Sequence changes in a nanobody against ribosomal protein bL9

The surface covered by this nanobody was a patch of β-strands and a neighbouring helical face on bL9, a protein of the large ribosomal subunit in Enterobacterales. All structures came from modelling, and the effects on binding were predicted by scoring those interfaces, with nothing measured.

Target: MEVILLEEVKINEVKKLGILGDKVNVKTGYARNFLIPQGKAVQATKKNIENFDTLRARMEAELAKNQAKARDRVDEFEKLGNVTLEAKVGANDKLFGSIGSNDIAQAITTAGVPVSKKEVRLKDKLAIRSLGVHEIHIQVAQDVSARLTVTVVAQE

Starting nanobody: QVQLVESGGGLVQPGGSLRLSCAASGSTFSITAMGWYRQAPGKQRELVAHITRKGRALYADSVKGRFTISRDNAKNTVYLQMNSLKPEDTAVYYCNETPYYRVDTGELVAPGYNSWGQGTQVTVSS

Structure prediction before any mutation:
Amino acid sequence: MEVILLEEVKINEVKKLGILGDKVNVKTGYARNFLIPQGKAVQATKKNIENFDTLRARMEAELAKNQAKARDRVDEFEKLGNVTLEAKVGANDKLFGSIGSNDIAQAITTAGVPVSKKEVRLKDKLAIRSLGVHEIHIQVAQDVSARLTVTVVAQE
Amino acid sequence: QVQLVESGGGLVQPGGSLRLSCAASGSTFSITAMGWYRQAPGKQRELVAHITRKGRALYADSVKGRFTISRDNAKNTVYLQMNSLKPEDTAVYYCNETPYYRVDTGELVAPGYNSWGQGTQVTVSS
């Protein structure tokens, strides 16, 4: 089946099928069960070839809209700036447990800025185990992240 | 809604000191958790000091040992004493509330942050 790609499609980390606008020949099952349903390609019919500039413009407008939404989310996290978490401590100011991405996501969401734990990035992917000011990142989009601090204090 | 006004900035030589003030008005206090933040040109705003309602203070590593945050609940005011100032401390300084979340219960103890004010400029140069 011949298809027109609507985005860059990679086979693996090194090899790619093509980029936006490429007309490529692929196995029918791959096109019908993956590329087309996910909006990564359209069948290369005469009508679709003639309308390709329209399809490209629509896909580019949607990308721009999603990037604008990502920037708005960054502004919300920057406006928040910091979240303070109160946790139980043992000897030497070490936490009894740890604070992970789920705890941080719940705190930020409860504070009014929705976020999922999958978007929270911890330093070296390690849970927080100590009091203090900790820098975290929120992965809002592939190339867009927000910086926040998480301040961990002992339960009073 | 709390209104926060920063003051006390200025020009100072390296090694000098400044004391910033953050006056809160409106239906304030319990100011449950407060932060001092700074933003240098071209950089994102960052927290440099944090204080709880009961006066427990925490600091970013870059200012630890040089800056002291304190509060006077009778005056609805939070302070930042900045000693041993460096050119790297040059920024606009802001104060604001921080959300305060209790991990073990999942309770938001203090909900709020406010709109950011204009801040107060601190410039450290020869």
């Amino acid at each position: 089946m011949e298809v027109i790609l609507l985005e860059e499609v990679k086979i693996n980390e090194v090899k790619k099928l093509g980029i936006l606008g490429d007309k490529v020949n692929v196995k029918t099952g791959y096109a019908r069960n993956f590329l087309i349903p996910q909006g990564k390609a359209v069948q290369a019919t005469k009508k679709n070839i003639e309308n390709f500039d329209t399809l490209r413009a629509r896909m580019e407008a949607e990308l721009a809209k999603n990037q604008a939404k990502a920037r708005d989310r960054v502004d919300e996290f920057e406006k928040l700036g910091n979240v303070t978490l109160e946790a139980k401590v043992g000897a030497n100011d070490k936490l009894f447990g740890s604070i992970g991405s789920n705890d941080i996501a719940q705190a930020i969401t409860t504070a009014g800025v929705p976020v999922s734990k999958k978007e929270v990035r911890l330093k070296d992917k390690l849970a927080i185990r100590s009091l203090g000011v900790h820098e975290i990142h929120i992965q809002v989009a592939q190339d867009v992240s927000a910086r926040l601090t998480v301040t961990v204090v002992a339960q009073e | 809604q709390v209104q926060l006004v920063e003051s006390g900035g200025g020009l100072v030589q390296p090694g000098g000191s400044l004391r910033l003030s953050c006056a809160a008005s409106g239906s304030t206090f319990s100011i449950t958790a407060m932060g001092w933040y700074r933003q240098a040109p071209g950089k994102q705003r960052e927290l440099v000091a944090h204080i709880t309602r009961k006066g427990r203070a925490l600091y970013a590593d870059s200012v630890k040992g040089r800056f002291t945050i304190s509060r006077d609940n009778a005056k609805n005011t939070v302070y930042l004493q900045m000693n041993s100032l460096k050119p790297e401390d040059t920024a606009v300084y802001y104060c604001n509330e921080t959300p305060y979340y209790r991990v073990d219960t999942g309770e938001l103890v203090a909900p709020g942050y406010n709109s950011w004010g204009q801040g107060t400029q601190v410039t450290v140069s020869s």

Numbering runs sequentially along each chain, without an antibody scheme. In the starting model, the nanobody's CDR3 paired backbone to backbone with the target strand at T84–E86 and reached the helix bearing A107, T110 and A111. CDR2 lay over the target's G132, T151, V153 and E156, while the framework met the region from E78 to N82. Each mutation was made in the nanobody, on the best sequence so far, called the working design.

1. Against the starting design, T52N likely lost on binding by a wide margin. This CDR2 threonine had packed on the target's V153; asparagine gave that up for a hydrogen bond to E156. Framework Y37 also left the target's G81 and N82. An exposed polar bond may have been poor payment for the lost packing.

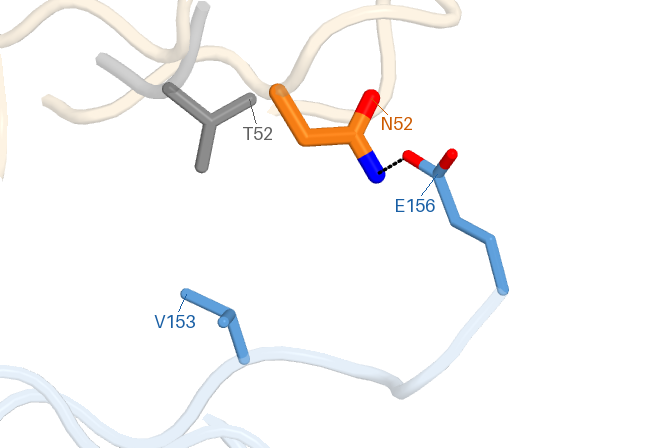
T52N near target V153 and E156, with the old side chain gray, the new one orange and target residues blue. Here and below, any dashes link polar atoms that lie close in one sampled model; the text counts only contacts that most of the models share.

2. The P99F variant lost a great deal of predicted affinity. The CDR3 proline had packed on the target's L80 and A111 while its backbone hydrogen-bonded to T84. Phenylalanine kept only A111, suggesting that its ring was too large to settle there without disturbing the strand pairing.

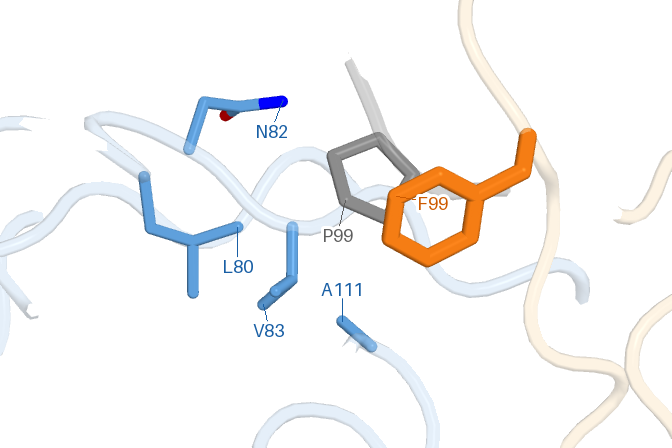
P99F with target L80, N82, V83 and A111.

3. With Y101V in place, the modelled nanobody appeared to outbind the working design. The CDR3 tyrosine had spread across the target's L85, Q106, A107 and T110. Valine packed only on A107 but preserved the backbone bonds to T84 and E86, and the nanobody's D104 gained a salt bridge to target K88. A compact, β-branched residue favors strand geometry, which may have mattered more than area covered. Y101V was carried forward.

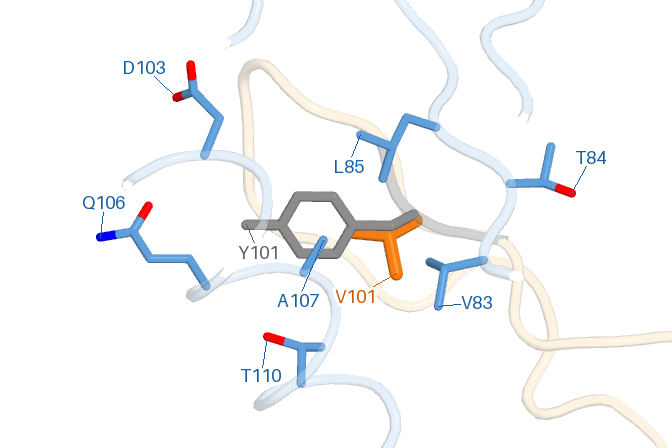
Y101V among target T84, L85, Q106, A107 and T110.

4. Next came L108R, predicted to be a much looser binder than the working design. Leucine in this CDR3 position had only grazed the target's T110. Arginine packed on T110 and A111 and hydrogen-bonded to their backbone, but the nanobody's L47 and L58 lost contact with target T151 and V153. The added bonds perhaps failed to repay the cost of confining a flexible, charged side chain.

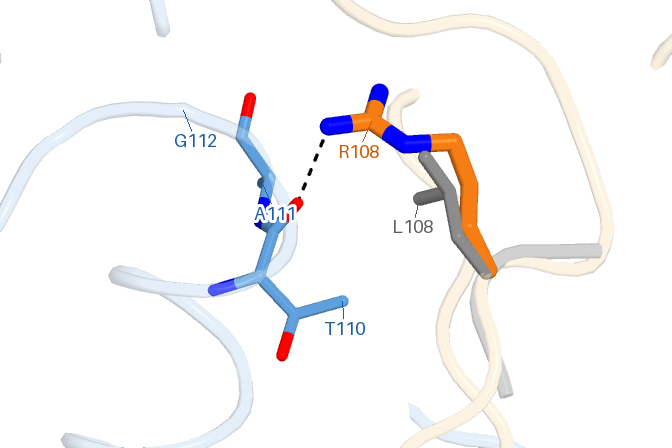
L108R beside target T110, A111 and G112.

5. For binding, T98L presumably made the nanobody far inferior to the working design. Threonine in CDR3 had hydrogen-bonded to the side chain and backbone of the target's N82. Leucine still packed there but could not make those bonds, so either lost polarity or added bulk might have been responsible.

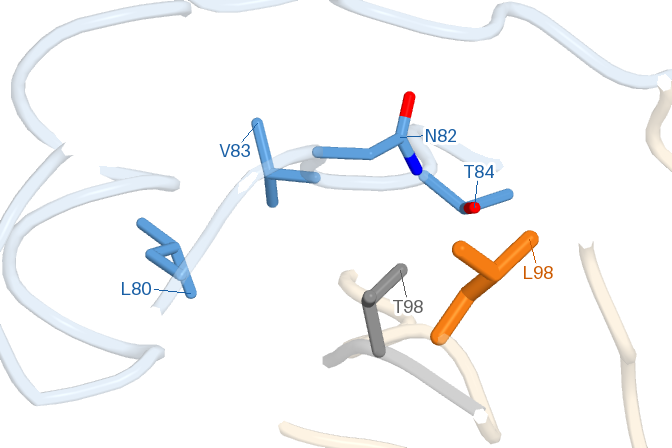
T98L with target L80, N82, V83 and T84.

6. In the model, Y100L left the nanobody no better or worse at binding. The CDR3 tyrosine had lain across the target's T84, E86 and V153, hydrogen-bonding to E86. Leucine retained just the packing on T84 and E86, which apparently sufficed. The working design kept its tyrosine.

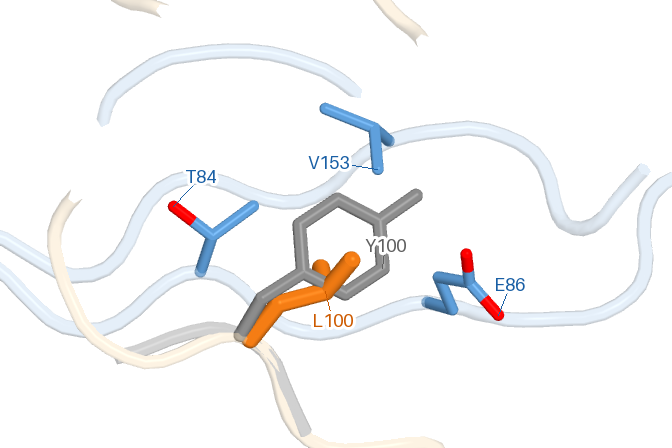
Y100L over target T84, E86 and V153.

7. D104E likely tied with the working design on binding. The CDR3 aspartate's salt bridge to target K88 gave way to packing on that lysine and a hydrogen bond to its backbone. Either acidic side chain seemed to find an adequate arrangement, and aspartate stayed.

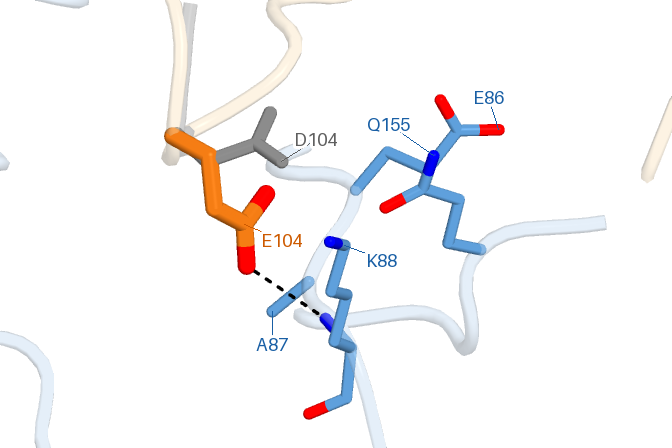
D104E near target E86, A87, K88 and Q155.

8. The L108I variant showed a steep fall in predicted affinity. Isoleucine packed more fully on the target's T110 than leucine had, and other CDR3 residues added contacts, although framework L47 lost target T151. These contacts did not explain the penalty. Since arginine had also fared badly, leucine may have been supporting the shape of the loop itself.

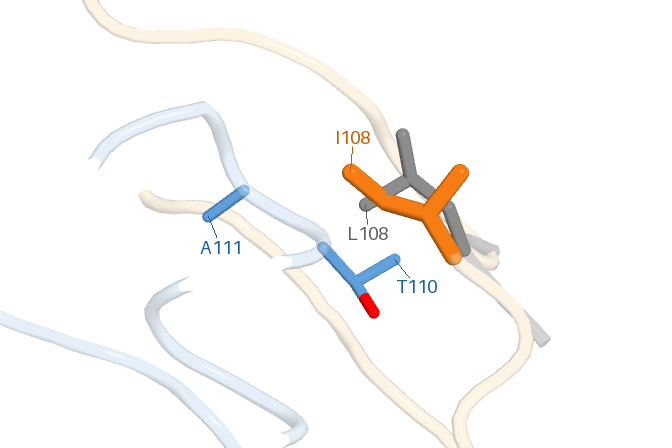
L108I beside target T110 and A111.

9. With P99Y, the nanobody was predicted to underperform the working design severely. Like phenylalanine, tyrosine held on to the target's A111 but lost L80 and the backbone bond to T84. The neighbouring nanobody residue T98 also lost its hydrogen bonds to N82. Again, an aromatic ring seemed too big for the site.

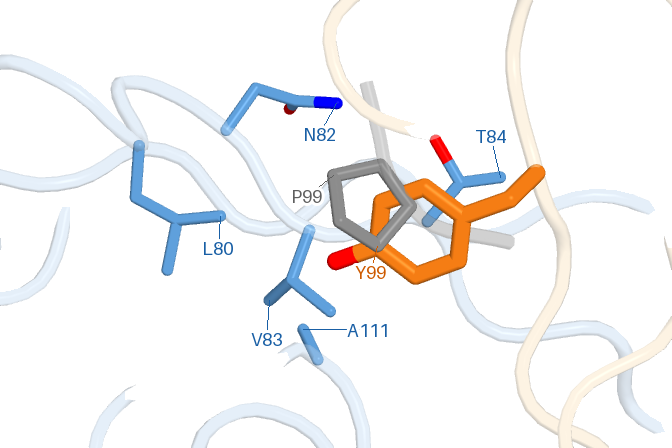
P99Y with target L80, N82, T84 and A111.

10. P99T gave a looser predicted binder than the working design, though less drastically than the aromatics. Threonine preserved the backbone bond to target T84 and the packing on A111, yet missed L80. Small size was therefore probably not enough: proline's fit against L80, its rigid backbone, or both seemed to count.

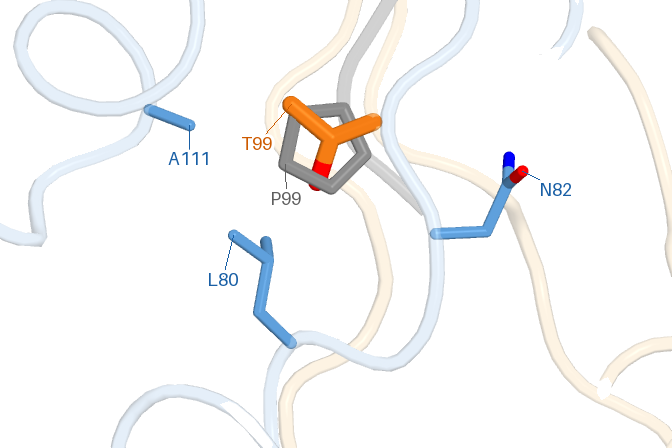
P99T near target L80, N82 and A111.

11. T98A presumably left binding on par with the working design. Alanine packed on the target's N82 without threonine's hydrogen bonds. Leucine had lost the same bonds and fared far worse, so its bulk now looked the likelier culprit. Threonine was retained.

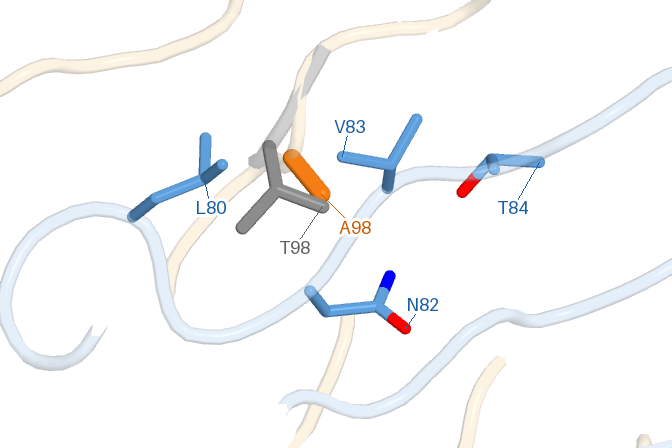
T98A with target L80, N82, V83 and T84.

12. In the model, P99K made the nanobody worse at binding. Lysine merely brushed the target's T84, giving up proline's backbone bond and its packing on L80 and A111. A long, charged chain probably suited this nonpolar spot poorly, although the contacts did not explain why it cost less than the aromatics.

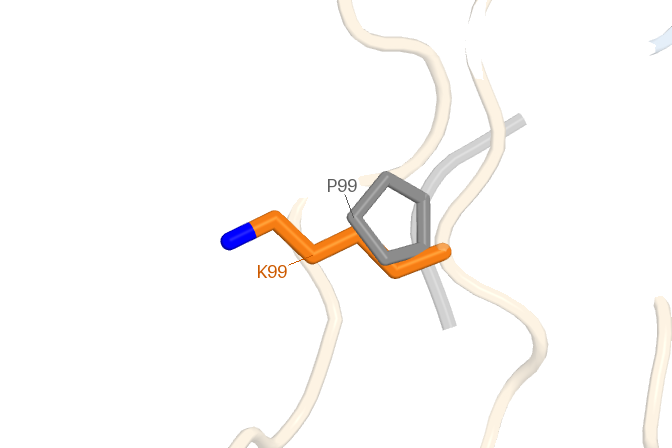
P99K, with the previous binder laid onto the new pose and no target residue close enough to draw.

13. Against the working design, Y100F likely came out even on binding. Phenylalanine kept the packing on target T84, E86 and V153, while removal of the hydroxyl eliminated the hydrogen bond to E86. As with leucine, that bond appeared dispensable. Tyrosine remained.

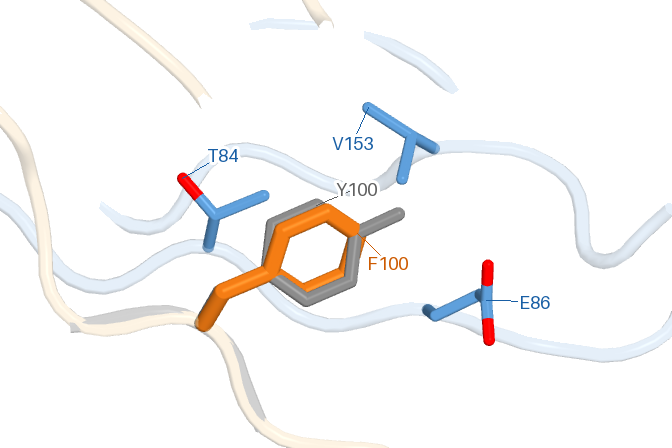
Y100F over target T84, E86 and V153.

14. The A57S variant gained predicted affinity. Neither alanine nor serine at this CDR2 position made lasting contact with the target, and no other contacts changed, so the interface offered no explanation. An effect on the loop's conformation or solvation was possible. A57S joined Y101V in the working design.

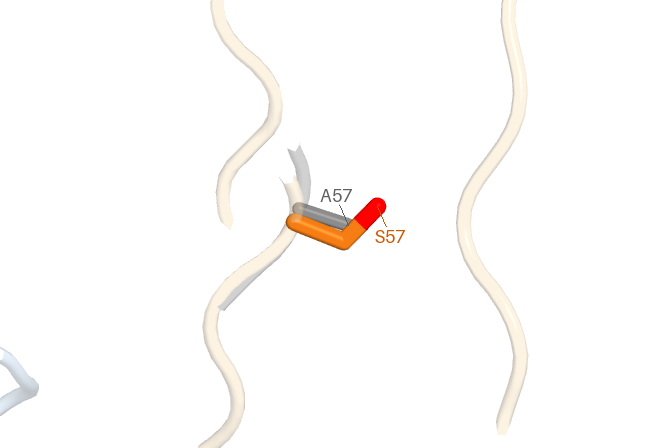
A57S, with no target residue close enough to draw.

15. With L58N in place, the modelled nanobody outbound the working design. The CDR2 leucine had packed on the target's G132; asparagine kept that contact and added T151. Framework Y37 and L47 regained target G81 and N82, respectively, while the nanobody's T98 moved its hydrogen bonding from N82 to T84. A compact polar side chain may have let the whole face seat better. L58N was kept.

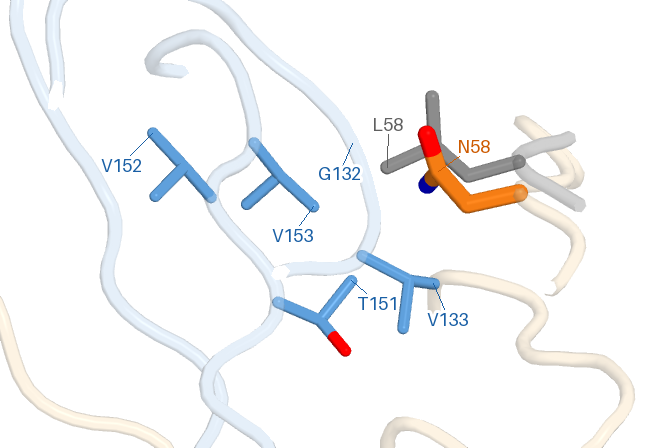
L58N near target G132, V133, T151 and V153.

16. Then came N58F, predicted to bind more loosely than the working design. Phenylalanine packed on the target's L131, G132 and V153 but left T151. The framework contacts just regained were lost, as was the hydrogen bond from nanobody H50 to target T84. The ring may have bought local packing at the expense of the wider fit, and asparagine stayed.

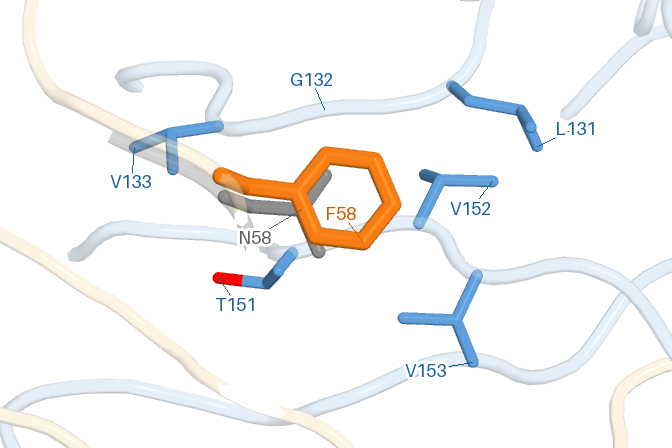
N58F among target L131, G132, T151 and V153.

The best design overall was A57S/L58N/Y101V. It was predicted to bind far better than the starting nanobody, and its interface was modelled with confidence.

Final nanobody: QVQLVESGGGLVQPGGSLRLSCAASGSTFSITAMGWYRQAPGKQRELVAHITRKGRSNYADSVKGRFTISRDNAKNTVYLQMNSLKPEDTAVYYCNETPYVRVDTGELVAPGYNSWGQGTQVTVSS

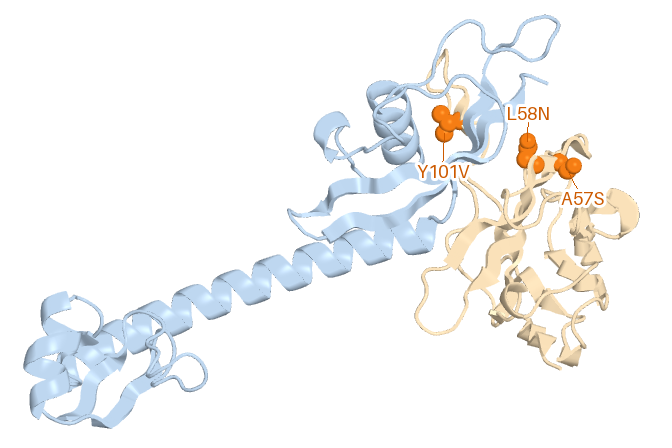
The final complex, with the target pale blue, the nanobody pale orange and the side chains changed by A57S/L58N/Y101V as orange spheres.

For this target, the predictions favored a CDR3 paired with the T84–E86 strand through nanobody positions 99, 101 and 103. Position 99 wanted proline against the target's L80 and A111, and position 101 preferred valine to tyrosine beside A107. Position 98 needed to stay small, as threonine or alanine. There was more freedom at 100, which accepted tyrosine, phenylalanine or leucine, and at 104, which accepted either acid near target K88. Leucine was preferred at 108 despite its light contact.

In CDR2, the predictions favored threonine at 52 against target V153, serine at 57, and asparagine at 58 beside G132 and T151. The nanobody's Y37, Q44, L47, H50 and W116 completed the interface but were never varied. They disfavored bulk at 98, aromatics at 58 and 99, and every tested replacement of T52, P99 or L108. Extra contacts alone were a poor guide, since several mutations added them and still lost predicted affinity.